Engineer: The binder covers a mostly helical surface of a co-chaperone DjlA N-terminal domain-containing protein from Ereboglobus.

The target sequence is MPSILQKLIFQKDKTASDGLTQPEREAIVDALHYCMYADSSIALAETKVIADWNETLDWDPNHPFSTYEPRSIAAARQALESMEARMEFILSIVRRMGSEKSSDTLLRLCRKLADSDGKRSDGEWAFIEALSNALATAKK

The starting minibinder is VSRRFQRALHEVARELMREHPEFRREFRRALRRLGAHHHHDHDDDDDYNFTSSQAFAILFLMYQFMRENGEEERYRPEFRELLRLMQ

What does that surface offer?

Analyst: The target's Met83, Met87, Ile90 and Leu91 form a hydrophobic patch with Glu88 at its edge, met by binder helices 3 and 4. Alongside runs a more polar stretch, from target Glu129 through Asn133 and Thr137 to Lys139, met by binder helices 2 and 3. Every structure and binding outcome here is computed, and none is measured.

Engineer: The best design so far serves as the template for each mutant. What does Glu26→Arg do in binder helix 2?

Analyst: Predicted binding is stronger, so this becomes the template. Neither side chain holds a steady contact with the target in this comparison, which leaves the gain unexplained.

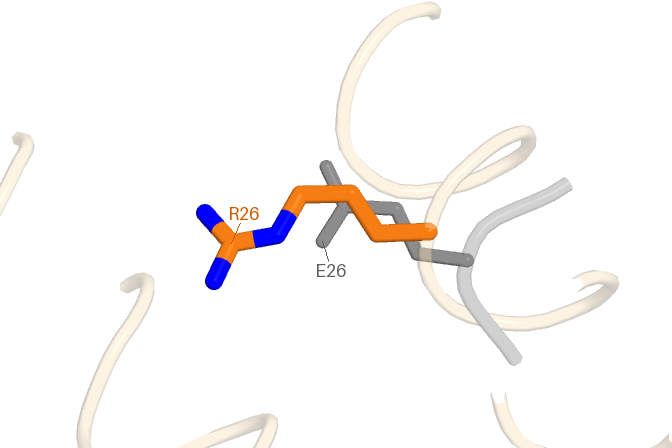
Glu26→Arg, with no target residue near enough to draw; close-ups show the old side chain in gray, the new in orange and target residues in blue. Here and below, any dashes link polar atoms that lie close in one sampled model; the text follows the consensus of the predictions, so the two can differ.

Engineer: And Ala57→Ser, in helix 3?

Analyst: That mutant is a better predicted binder, and the edit stays. Alanine rests against target Asn133, whereas serine only grazes it, Glu129 and Ala130. Binder Arg33 gains hydrogen bonds to target Ser132 and Asn133, giving up one to the Ala136 backbone, while binder Ala30 and Leu34 loosen their contacts. The benefit may come from helix 2 resettling.

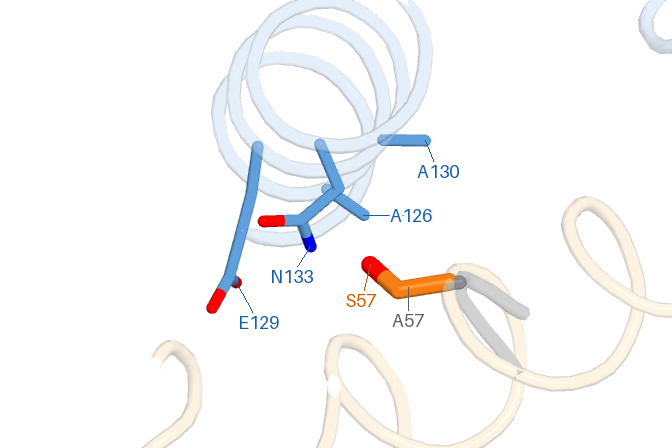
Ala57→Ser near target Ala126, Glu129, Ala130 and Asn133, with the old binder laid onto the new pose.

Engineer: What about Ala55→Gly together with Phe60→Val, both in helix 3?

Analyst: The pair is computed to be favorable, and both carry forward. Position 55 has no steady target contact either way. Valine keeps phenylalanine's contacts with target Met87 and Ile90 but no longer reaches Leu91 or Ala134, and binder Ser57 settles against target Ala130. A smaller hydrophobe might let the helix sit more snugly, but neither edit can be credited alone.

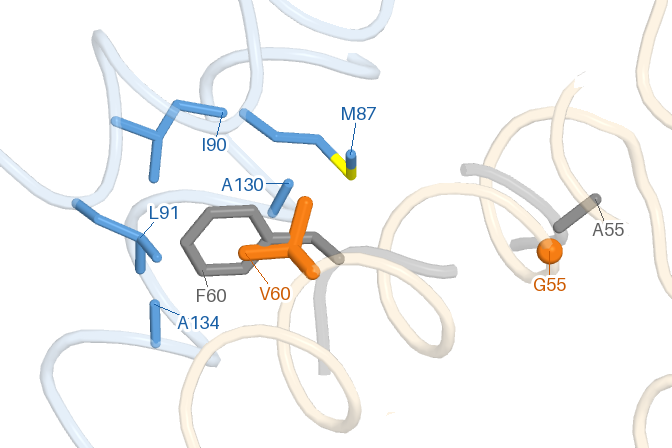
Phe60→Val and Ala55→Gly, with target Met87, Ile90, Leu91, Ala130 and Ala134.

Engineer: How does Leu34→Glu fare in helix 2?

Analyst: It weakens predicted binding, so leucine stays. Leucine just brushes target Glu129 and Asn133. Glutamate hydrogen-bonds to Asn133 but brings its negative charge close to Glu129, and that repulsion plausibly outweighs the bond. A salt bridge from binder Glu22 to target Lys139 also disappears.

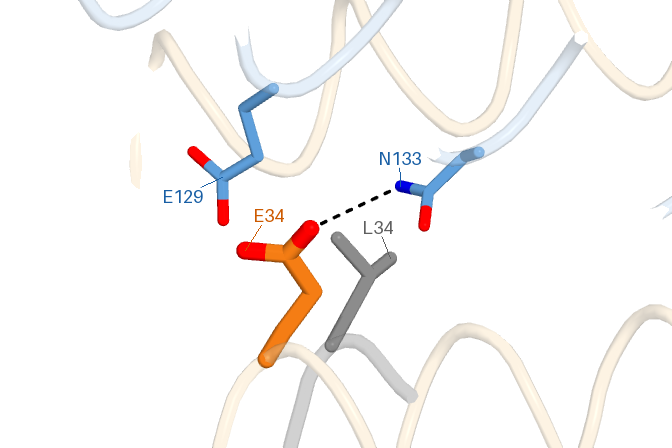
Leu34→Glu beside target Glu129 and Asn133.

Engineer: Back in helix 3, what comes of Leu61→His?

Analyst: The mutant is a poorer predicted binder and is set aside. Leucine lies across target Asn133 and Thr137, while histidine keeps only Thr137, and the Glu22 bridge goes again. The rigid, polar ring probably fits this spot less well.

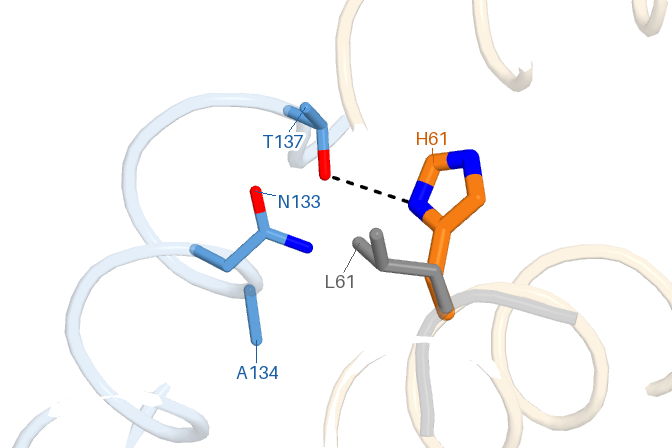
Leu61→His with target Asn133, Ala134 and Thr137.

Engineer: In helix 4, what happens with Phe79→Gln?

Analyst: Predicted binding is about the same, and the template stands. Phenylalanine touches target Met87 and glutamine makes no steady contact, so the ring seems dispensable. Binder Val60 picks up target Leu91, perhaps compensating. The Glu22 bridge is lost here too, which makes it a doubtful explanation for the earlier declines.

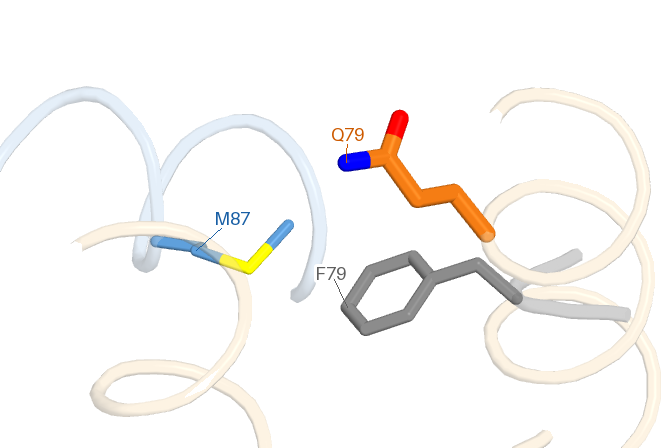
Phe79→Gln near target Met87.

Engineer: What does Ala30→Gln do in helix 2?

Analyst: It is computed to be unfavorable and is dropped. Glutamine presses against target Asn133, which alanine hardly reaches, and binder Ser57 gains a hydrogen bond to that residue. However, binder Arg26 loses the hydrogen bond it makes in this template to the target's Thr137 backbone. Possibly the new amide is partly buried without a polar partner.

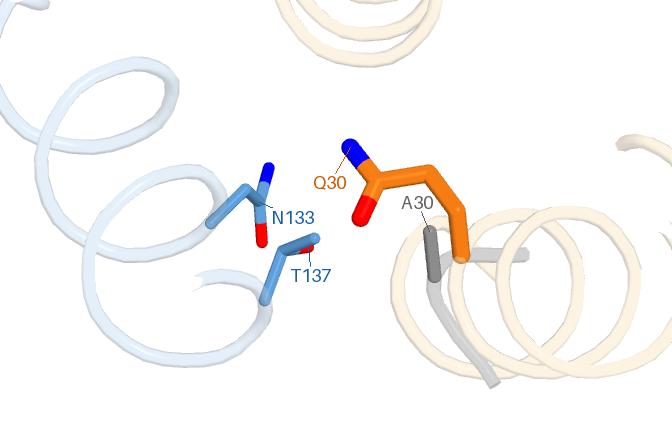
Ala30→Gln with target Asn133 and Thr137.

Engineer: And Phe56→Arg in helix 3, with Gln87→Asn at the binder's tail?

Analyst: Predicted binding is far weaker, and neither edit is kept. The mutant cannot be placed on the target with confidence, so its contacts are unknown. In the template, Phe56 nestles among target Met83, Arg86, Met87, Ile90 and Ala130, while binder Gln87 only skims target Met83. A positive charge in that greasy pocket, beside the target's arginine, is the likelier cause, though the edits are not separated.

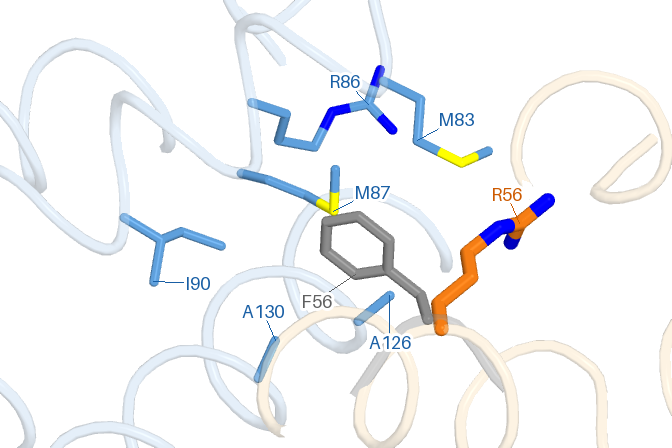
Phe56→Arg laid onto the earlier design's pose, with target Met83, Arg86, Met87, Ile90, Ala126 and Ala130.

Engineer: What about Phe79→Tyr, in helix 4?

Analyst: Tyrosine makes a poorer predicted binder, so phenylalanine remains. Both rings touch target Met87, but binder Leu83 loses that methionine as binder Leu59 gains it. Since glutamine is tolerated here, polarity alone is an unlikely cause. The longer ring system may disturb its neighbors.

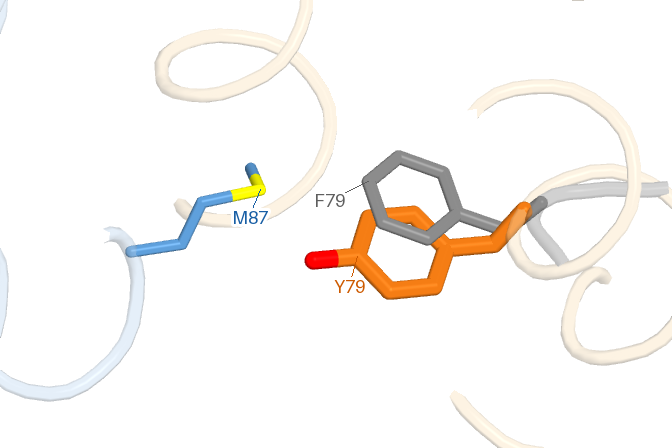
Phe79→Tyr beside target Met87.

Engineer: How does Tyr63→Trp do in helix 3?

Analyst: It leaves predicted binding essentially level and is not adopted. Tryptophan lies against target Met87 and Leu91 and hydrogen-bonds to Glu88, as tyrosine does, though with less packing against Glu88. Either aromatic donor appears to suit this border between hydrophobic and charged surface.

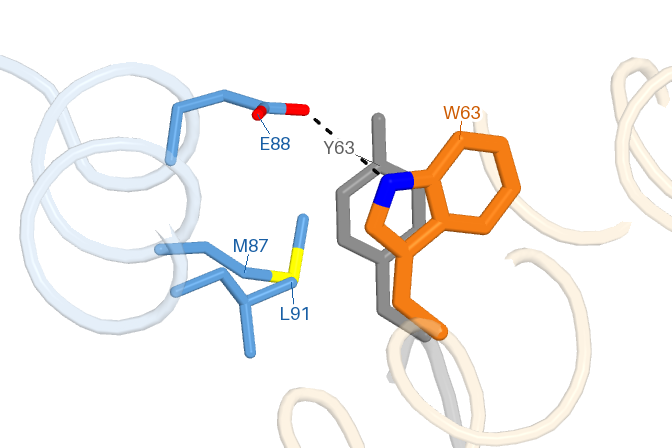
Tyr63→Trp with target Met87, Glu88 and Leu91.

Engineer: Suppose Leu61→His is combined with Arg80→Lys in helix 4?

Analyst: Together they are computed to be unfavorable, and the template is unchanged. Lysine forms a salt bridge with target Glu84, which arginine scarcely touches. Histidine again loses target Asn133, and binder Arg33 loses its hydrogen bond to target Ser132. Because histidine is unfavorable alone, it probably accounts for the decline, and the new bridge does not rescue it.

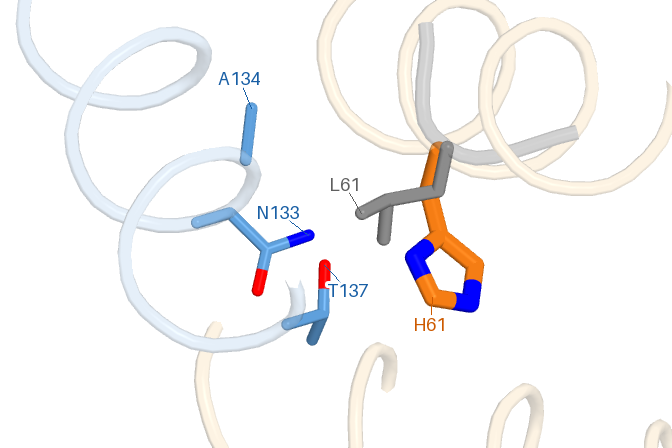
Leu61→His in the double mutant, with target Asn133, Ala134 and Thr137.

Engineer: What follows from Arg26→Gln, in helix 2?

Analyst: There is little change in predicted binding, so arginine stays. Glutamine rests on target Thr137 instead of hydrogen-bonding to its backbone, and binder Ser53 gains a hydrogen bond to target Glu129. Positive charge seems unnecessary at 26, and the earlier gain may owe more to removing glutamate.

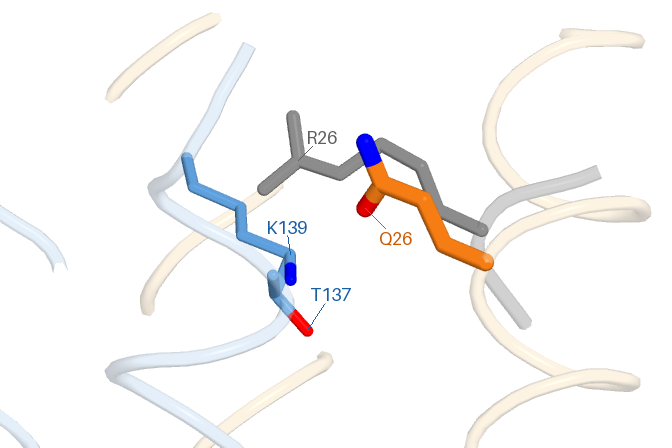
Arg26→Gln near target Thr137 and Lys139.

Engineer: And Phe56→Leu with Glu68→Trp, both in helix 3?

Analyst: This is a much poorer predicted binder, and both edits are discarded. Leucine retains target Met83, Arg86 and Ala130 and adds Ala126, but loses Met87 and Ile90. Tryptophan gives up glutamate's contact with target Lys139 and finds no steady replacement. An underfilled pocket at 56 is a reasonable inference, although the edit at 68 may share the blame.

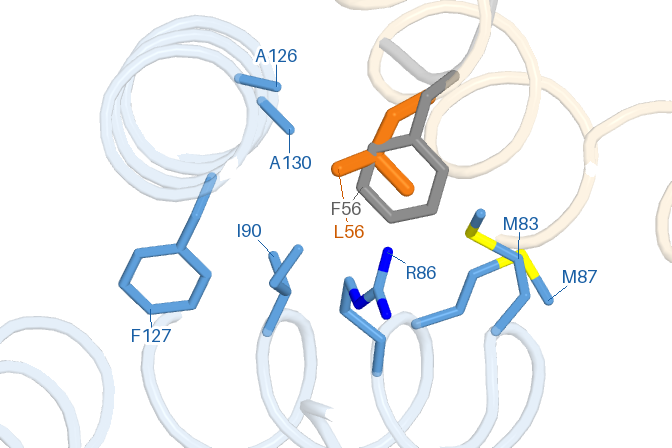
Phe56→Leu among target Met83, Arg86, Met87, Ile90, Ala126, Phe127 and Ala130.

Engineer: What does Ala30→Leu do in helix 2?

Analyst: It strengthens predicted binding and joins the template. Leucine makes firm contact with target Asn133, where alanine has almost none. Binder Ser57 trades its contact with target Ala130 for a hydrogen bond to Asn133, and binder Arg26 reaches target Lys139 as the Glu22 bridge goes. Glutamine also touches Asn133 and brings the serine bond, so leucine's advantage probably lies in its nonpolar, branched shape.

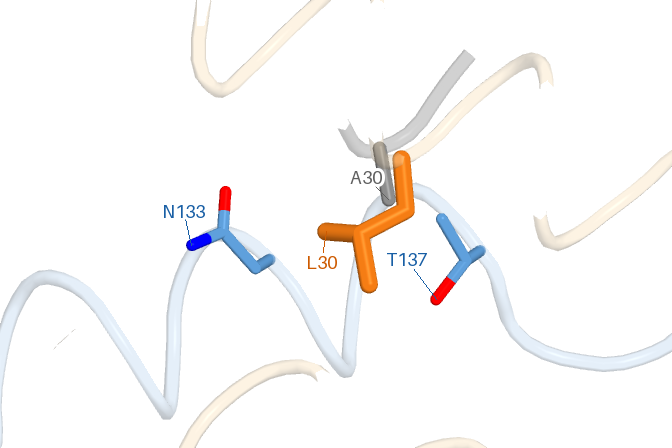
Ala30→Leu with target Asn133 and Thr137.

Engineer: Next door, what about Arg29→Phe?

Analyst: Predicted binding holds roughly steady, and arginine is retained. The ring keeps the contact with target Thr137 and adds Ala136, while binder Arg26 loses target Lys139. Those changes may cancel out.

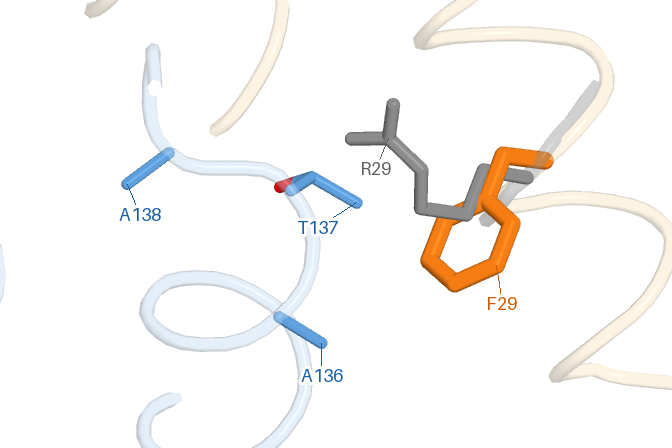
Arg29→Phe with target Ala136, Thr137 and Ala138.

Engineer: How does Leu83→Met fare in binder helix 4?

Analyst: It is computed to be about neutral, so leucine stays. Both side chains lie against the target's Met83 and Met87, which suggests that either medium-sized hydrophobe serves.

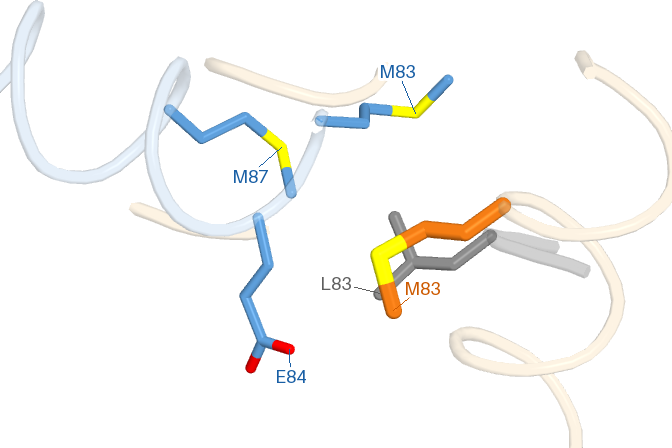
Binder Leu83→Met with target Met83, Glu84 and Met87.

Engineer: And Ser53→Met, in helix 3?

Analyst: The mutant is neither a better nor a poorer predicted binder, and serine stays. Methionine leans on target Ala126, which serine only grazes, but this peripheral contact apparently adds little.

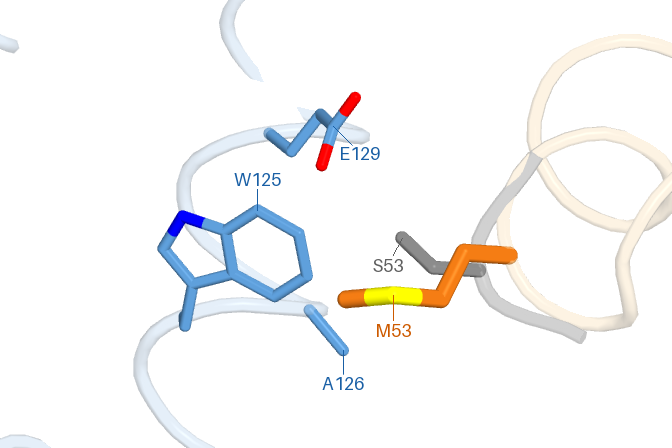
Ser53→Met near target Trp125, Ala126 and Glu129.

Engineer: Which design comes out best overall?

Analyst: It is the one carrying Glu26→Arg, Ala30→Leu, Ala55→Gly, Ala57→Ser and Phe60→Val. Its predicted binding is far stronger than that of the starting design, and its interface is modelled with confidence.

Its sequence is VSRRFQRALHEVARELMREHPEFRRRFRRLLRRLGAHHHHDHDDDDDYNFTSSQGFSILVLMYQFMRENGEEERYRPEFRELLRLMQ

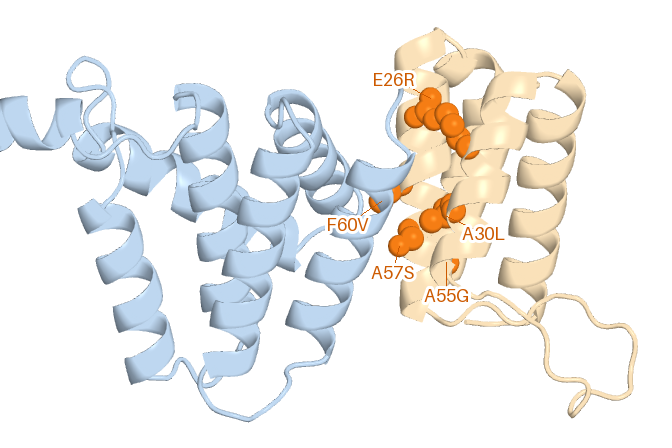
The whole final complex, with the target in pale blue, the binder in pale orange and side chains that differ from the start as orange spheres.

Engineer: So what does this target want from a binder?

Analyst: The predictions favor hydrophobic cover over the target's Met83, Met87, Ile90 and Leu91. On the binder, that means phenylalanine at 56, though its replacements only appear in paired edits, and leucine or methionine at 83. Valine suffices at 60, at least alongside Gly55. Position 63 suits an aromatic that can hydrogen-bond to target Glu88, with binder Arg67 supplying a salt bridge there.

Around target Asn133, they favor leucines at binder 30 and 61, with hydrogen bonds from binder Arg33 and Ser57. Binder 26 does well with arginine or glutamine, while extra contact from 29 or 53 brings no clear predicted gain. The choices to avoid on the binder are glutamate at 26 or 34, glutamine at 30, histidine at 61, tyrosine at 79 and, probably, a charged or smaller side chain at 56.